# Tuning a minibinder against DNA-deoxyinosine glycosylase

The target is a DNA-deoxyinosine glycosylase from Bacillota, a type of repair enzyme that removes deaminated adenine from DNA.

Target sequence: MYDTTSLQQFTALEPIVFENSTVLFLVSMPSVKSEEHKMYFGDPANHFWPVLGAIYNMPYASDEEKLAICQTHGIAIWSVVKSCLRHMSREDTMRDIVLNDINGFLQAHPSIQKIICVSHGAQRLLNESNFMENIPVEYVPSPSGADLDYESVDRLAPRYKEALENE

The binder is a helical miniprotein of 75 residues, starting as: QPLTPQEQEWIRKMEYIRDNSKDPKTREHAEKFLERFAAYRATMGTDPDADSAYLVLNEMFYNILARYKKKDNVQ

This is the structural model for those sequences.
Amino acid sequence: MYDTTSLQQFTALEPIVFENSTVLFLVSMPSVKSEEHKMYFGDPANHFWPVLGAIYNMPYASDEEKLAICQTHGIAIWSVVKSCLRHMSREDTMRDIVLNDINGFLQAHPSIQKIICVSHGAQRLLNESNFMENIPVEYVPSPSGADLDYESVDRLAPRYKEALENE
Amino acid sequence: QPLTPQEQEWIRKMEYIRDNSKDPKTREHAEKFLERFAAYRATMGTDPDADSAYLVLNEMFYNILARYKKKDNVQ
């Protein structure tokens, strides 16, 4: 039984972005654990930061180290959803969805030349928005372990490196 | 707790793929989904990581469905 009285308001994290950012990773909406840690991909079981650490040979244990990877290598991270009502992190319960203005963000950050979606949900929501910028949008396997062909850092890293380097 | 409509659709699709996909790996993935879903349901009321498990299951569902369509030439 679905209990609508359990819906809570969530507001997505602020973007990670730098003057030199060239690539924007998009999630659909940060999980509850990412909100609690105040960092994208904040669940310790998520492979995103270990994957970037392997690609760039950089440490990733602290938030400062994560931000250093992004700043050094021109990486921005944001979500498609700005705010919603939902039960926990469940996409199927999302209501009152407000989307971030991705077009405006890209116009404000013209060095960003590529978007990489890390989930089917992010790609679907981006397609359903009024996204009209003429830059490449790519998909990579989720860093959560949900893609059974890409459950480990060793399997994920080559695919992410290709996406980051592909022009 | 009764299954939500989303969970019912998950089971229906994954059981179909497990039983009908022509690709052995796709059948194995669907079976693994069903095993992990059952584990989630068994502990979801007390597991502090239940929300994360649900999120991963949702992503697995779409990944397996996409693989099935590609490998079995389904529209």

The site on the target is mostly loops. It includes the stretch from Met88 to Asp92, the area around His120, and a loop where nonpolar Ala146 and Leu148 sit among acidic Asp147, Asp149 and Glu151. All structures and outcomes here are computed by prediction rather than measured. Each round mutates the running best, initially the starting design.

## Round 1: Glu15→Thr + His29→Tyr + Leu55→Met

What happens when each helix takes a mutation? Binder Glu15 has no steady target contact, His29 rests against target Leu148, and Leu55 grazes target Ser31 and Ser89.

The trio is predicted to stabilize the complex and becomes the running best. Tyr29 keeps the Leu148 contact and hydrogen-bonds to target Asp149, which loses its salt bridge to binder Lys25. Met55 settles against both serines. The longer reach of either side chain may help, though neither is tested alone.

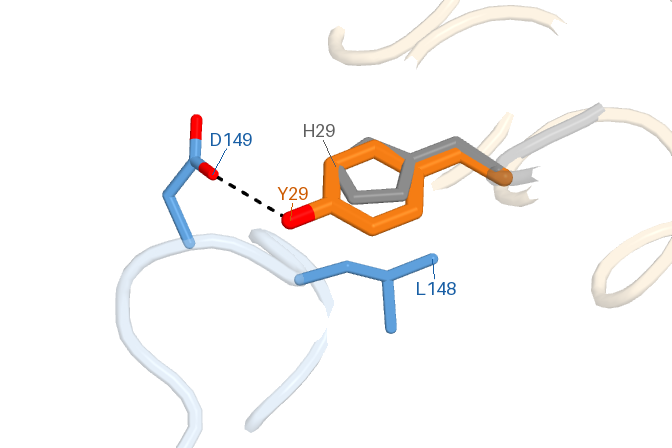
His29→Tyr, with the old side chain in gray, the new one in orange, and target Leu148 and Asp149 in blue. Only one of the repeated predictions is pictured each time, with dashes for its possible hydrogen bonds; a bond that most other predictions lack is treated as absent in the text.

## Round 2: Tyr29→Asp + Met55→Leu + Val56→Thr

How does the interface respond to three changes at once? Binder Tyr29 engages target Leu148 and Asp149, Met55 meets the two serines, and Val56 lies against target Ala146.

This variant comes out far behind in the prediction. It has no reliable bound position, so its contacts cannot be read, but Asp29 could plausibly repel target Asp149.

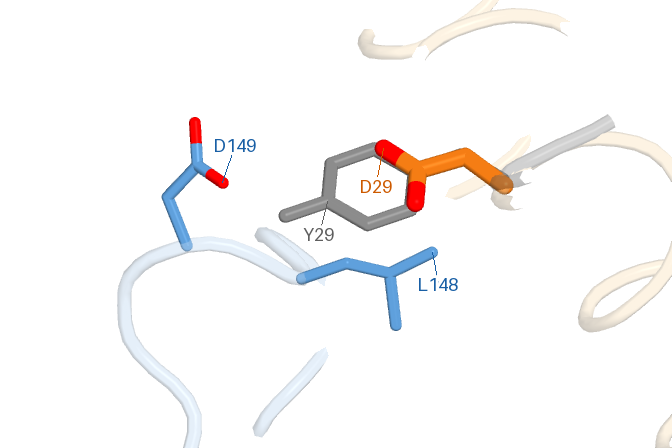
Tyr29→Asp beside target Leu148 and Asp149.

## Round 3: Tyr54→Arg

On the binder's third helix, Tyr54 leans on target Arg90 and hydrogen-bonds to Asp92. What does arginine do here?

It is predicted to destabilize the complex. Arg54 finds no lasting partner, the binder shifts, and binder Tyr40 loses its hydrogen bond to Arg90. Although arginine could pair with Asp92, it probably suits the positive Arg90 less well than an aromatic ring does.

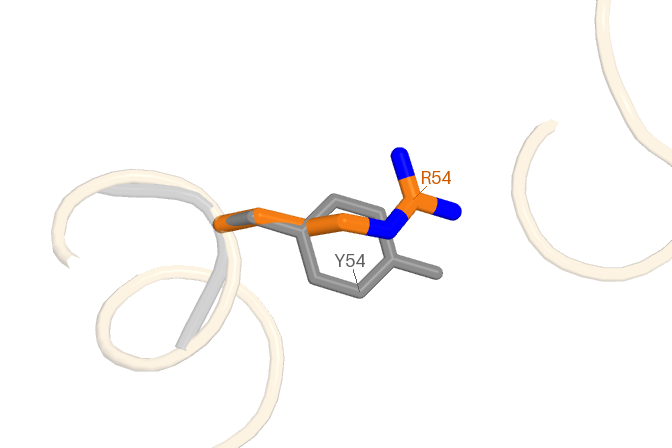
Tyr54→Arg, with the old binder laid onto the new pose and no target residue near enough to draw.

## Round 4: Phe37→Leu + Thr46→Ser + Met55→Leu

Binder Phe37 in the second helix and Thr46 in a loop make no steady target contact, while Met55 touches target Ser31 and Ser89. How do three conservative swaps fare?

The prediction puts them far behind. Leu55 only brushes Ser89, and binder Glu59 loses hydrogen bonds to target Ser142 and Ser144. Poorer packing at position 55 may contribute, as may effects of the other mutations on the binder's fold.

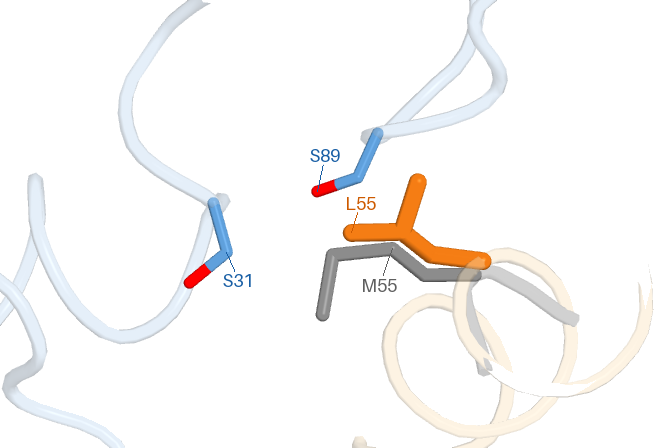
Met55→Leu next to target Ser31 and Ser89.

## Round 5: Asn58→Glu

Binder Asn58, on the third helix, just reaches target Glu91. What comes of making it longer and acidic?

The mutation comes out behind in the prediction. Glu58 skims target His87 and Met88, the binder moves, and its Gln6 and Tyr40 let go of target Asp92 and Arg90. Repulsion from Glu91 is a likely cause.

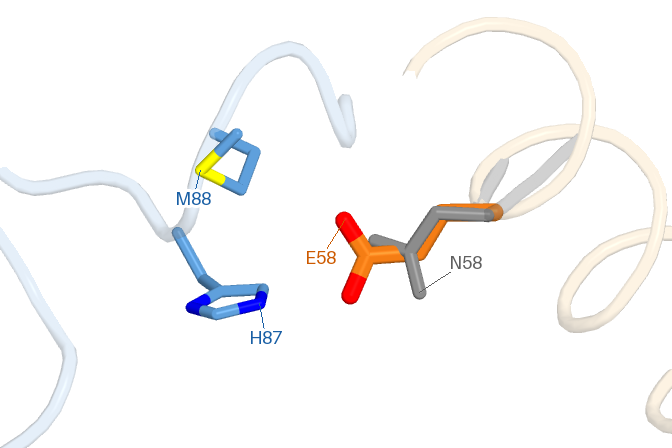
Asn58→Glu near target His87 and Met88, with the old binder laid onto the new pose.

## Round 6: Gln1→Tyr + Tyr29→Trp + Asn63→Phe

What does more aromatic bulk do? Binder Gln1 has no regular partner, Tyr29 hydrogen-bonds to target Asp149, and Asn63 hydrogen-bonds to target His120 and the Ala146 backbone.

The set is predicted to destabilize the complex sharply. Trp29 and Phe63 still lie against the target, but without those hydrogen bonds, and Asp149 trades its salt bridge with binder Arg67 for one with Lys25. Packing alone seems a poor substitute for these polar links.

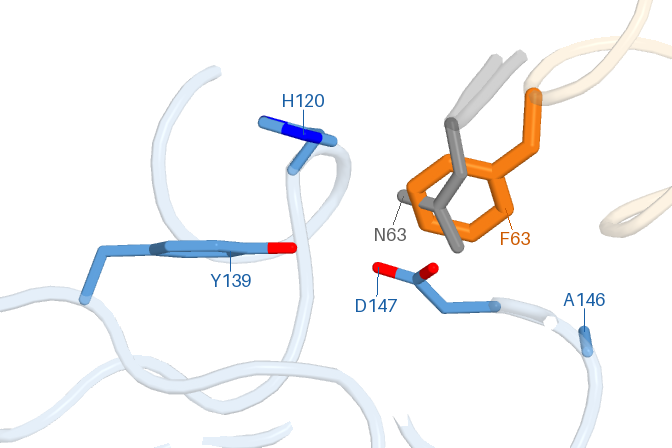
Asn63→Phe among target His120, Tyr139, Ala146 and Asp147.

## Round 7: Gln6→Tyr + Ile11→Val + Thr43→Met

Of these positions on the binder's first two helices, only Gln6 steadily touches the target, at Asp92. What follows from changing all three?

The variant comes out ahead in the prediction and is carried forward. Tyr6 also rests on Asp92, while Val11 and Met43 stay off the target. The ring may offer a broader surface, but the contacts do not clearly explain the gain.

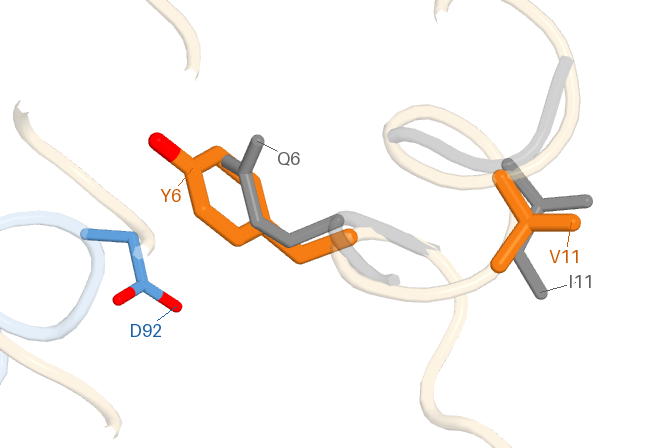
Gln6→Tyr + Ile11→Val, shown with target Asp92.

## Round 8: Asp51→Leu + Glu59→Tyr + Ile64→Leu

What if the third helix becomes less acidic? Binder Asp51 touches target Met88 and hydrogen-bonds to the side chain and backbone of Ser89. Binder Glu59 sits against target Ala146, and Ile64 grazes target Leu148.

The result falls far behind in the prediction, with no dependable docking. Leucine cannot reproduce Asp51's hydrogen bonds, which is one possible reason.

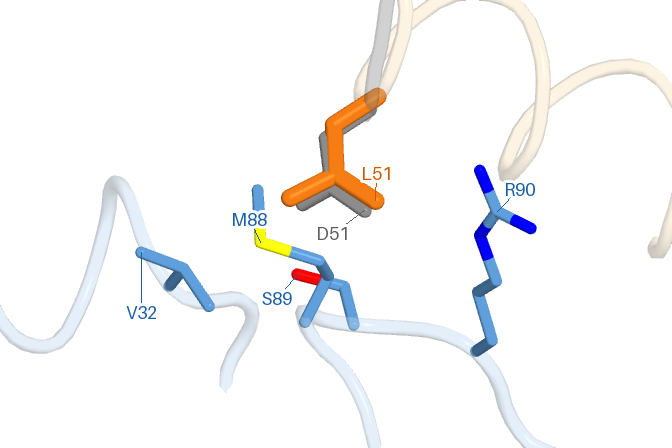
Asp51→Leu near target Val32, Met88, Ser89 and Arg90, with the variant laid onto the earlier pose.

## Round 9: Tyr6→Phe + Asp51→Met + Tyr54→Gln

Binder Tyr6 meets target Asp92, Asp51 holds target Ser89, and Tyr54 spans target Arg90 and Asp92. How does this stretch take to new partners?

The mutations are predicted to destabilize the complex greatly. The binder shifts, and Met51 lies against target Phe10, Val32 and Met88 without bonding to Ser89. Phe6 and Gln54 make only glancing contact. The new nonpolar packing apparently cannot repay the lost hydrogen bonds and ring.

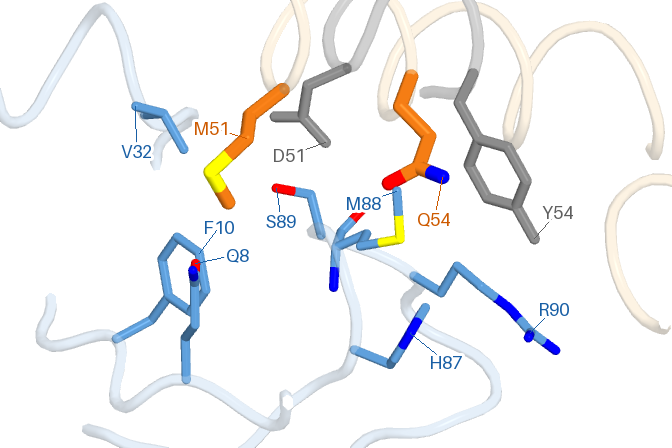
Asp51→Met + Tyr54→Gln amid target residues including Phe10, Val32, Met88, Ser89 and Arg90.

## Round 10: Val56→Phe + Asn58→Ile + Arg67→Glu

Along the third helix, binder Val56 touches target Ala146, Asn58 skims target Glu91, and Arg67 forms a salt bridge with target Asp149. What happens when size, polarity and charge all change?

In the prediction this design lands far behind, and its placement is uncertain. Glu67 may repel Asp149 and Phe56 may crowd Ala146, but the effects cannot be separated.

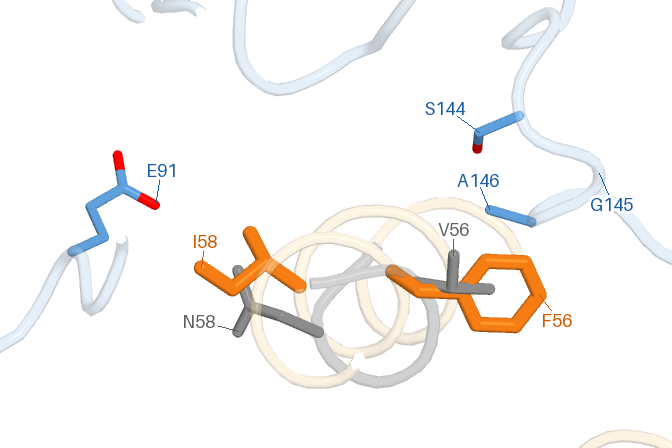
Val56→Phe + Asn58→Ile with target Glu91, Ser144, Gly145 and Ala146.

## Round 11: Ala66→Asp

Binder Ala66, late in the third helix, has no steady target contact. What does a carboxylate do there?

It is predicted to stabilize the complex and joins the running best. Asp66 hydrogen-bonds to target His120, which also gains a bond from binder Glu59 while losing one from Asn63. This lone mutation probably works by giving the histidine acidic partners, which are good hydrogen-bond acceptors.

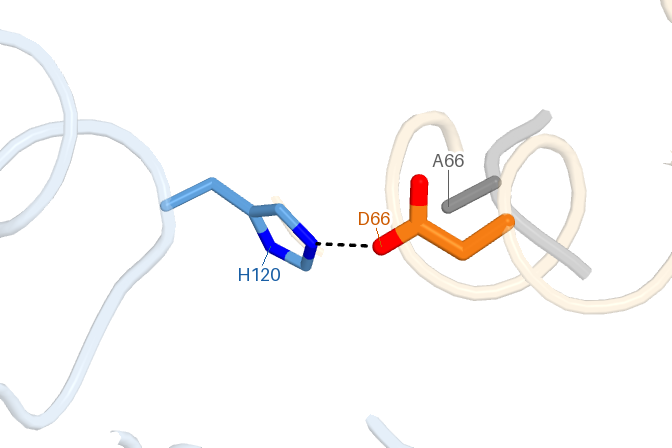
Ala66→Asp beside target His120.

## Round 12: Tyr6→Phe

Binder Tyr6 rests on target Asp92. Does its hydroxyl matter?

The prediction is about level, and Tyr6 stays. Phe6 makes the same contact, suggesting that the ring is enough.

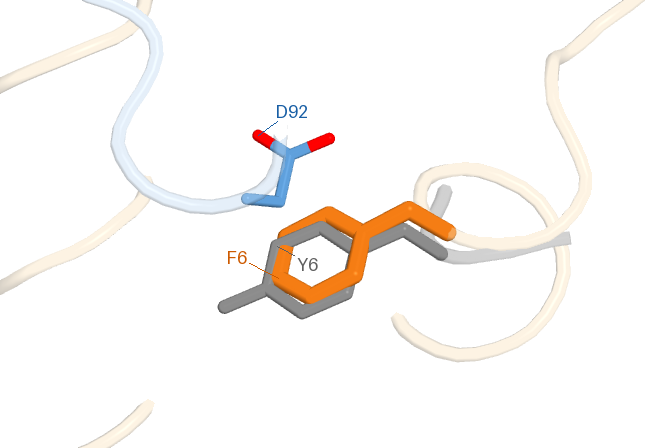
Tyr6→Phe against target Asp92.

## Round 13: Gln1→Met

The binder's first residue, Gln1, has no consistent target partner. Does a nonpolar side chain change things?

Predicted stability hardly moves, so Gln1 remains. Binder Met1 brushes the target's own Met1, and binder Met44 meets target Tyr2, contacts that seem too peripheral to count.

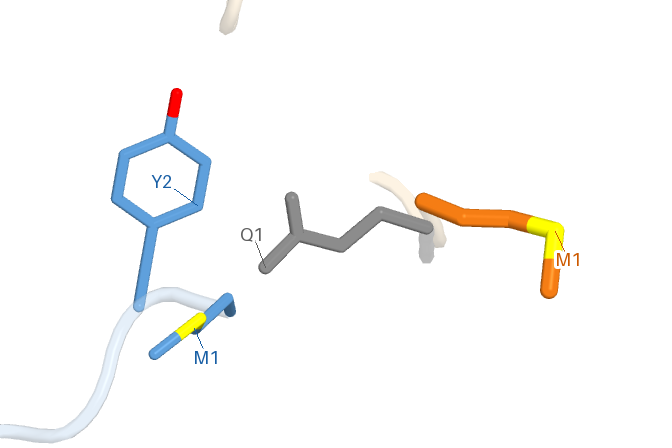
Gln1→Met near target Met1 and Tyr2.

## Round 14: Tyr54→Phe + Val56→Met + Asp66→Lys

Binder Tyr54 hydrogen-bonds to target Asp92, Val56 lies on target Ala146, and Asp66 bonds to target His120. How do their replacements fare?

Together they are predicted to destabilize the complex severely. Phe54 keeps target Arg90 but loses Asp92, while Met56 still meets Ala146. Lys66 has no steady partner, and binder Glu59 loses its bond to His120, though Asn63 regains one. Disrupting two polar patches at once likely explains the drop.

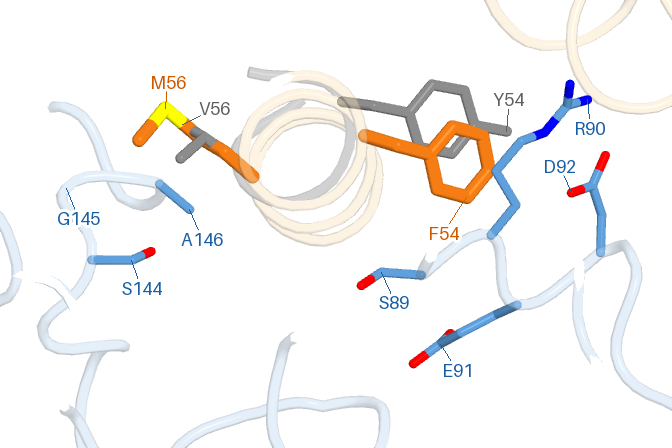
Tyr54→Phe + Val56→Met with target Ser89 to Asp92 and Ser144 to Ala146.

## Round 15: Met44→Asp

Binder Met44 sits in a loop without steady target contact. What does a negative charge do here?

The two designs roughly tie in the prediction, and Met44 is kept. Asp44 also stays clear of the target, which probably explains the tie.

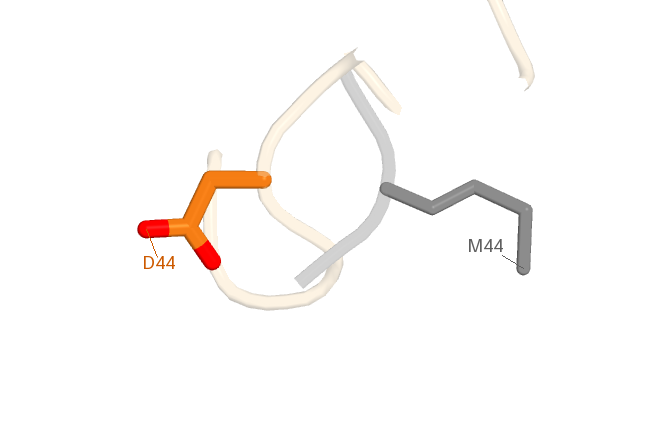
Met44→Asp, with the old binder laid onto the new pose and no target residue near enough to draw.

## The final design

The overall best is the round 11 design, which comes out far ahead of the start in the prediction, with a confidently modelled interface. It carries Gln6→Tyr + Ile11→Val + Glu15→Thr + His29→Tyr + Thr43→Met + Leu55→Met + Ala66→Asp.

Final sequence: QPLTPYEQEWVRKMTYIRDNSKDPKTREYAEKFLERFAAYRAMMGTDPDADSAYMVLNEMFYNILDRYKKKDNVQ

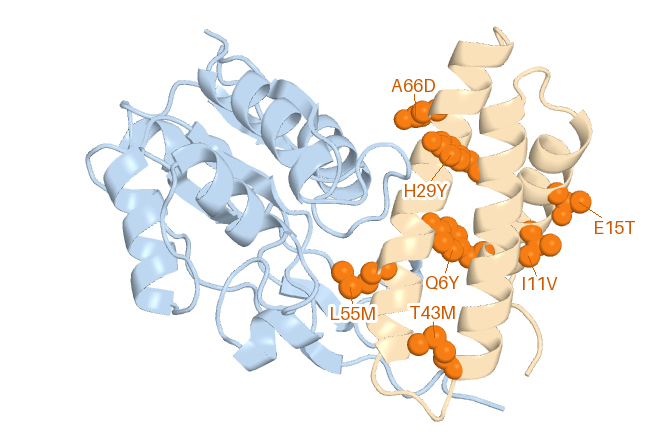
The final complex, with the target in pale blue, the binder in pale orange, and side chains that differ from the start as orange spheres.

## What this target wants

The predictions favor a binder whose third helix supplies well-placed polar groups: Asp51 for target Ser89, Tyr54 for target Arg90 and Asp92, and Glu59 and Asp66 for target His120. Single mutations support Tyr54, Asp66 and a neutral Asn58 beside target Glu91. Most other preferences are inferred from grouped mutations and modelled contacts.

At the target's acidic loop, the favored design covers Ala146 and Leu148 with nonpolar Val56 and Met60, and bonds to the backbone through Asn63. Binder Tyr29 and Arg67 engage target Asp149, while Arg36 pairs with target Glu151. Elsewhere, flexible Met55 fits against target Ser31 and Ser89, and either tyrosine or phenylalanine serves at binder position 6.

The predictions argue against placing like charges opposite target Arg90, Glu91 or Asp149, and against trading interface hydrogen bonds for nonpolar bulk. The single mutations at binder loop positions 1 and 44 make little predicted difference.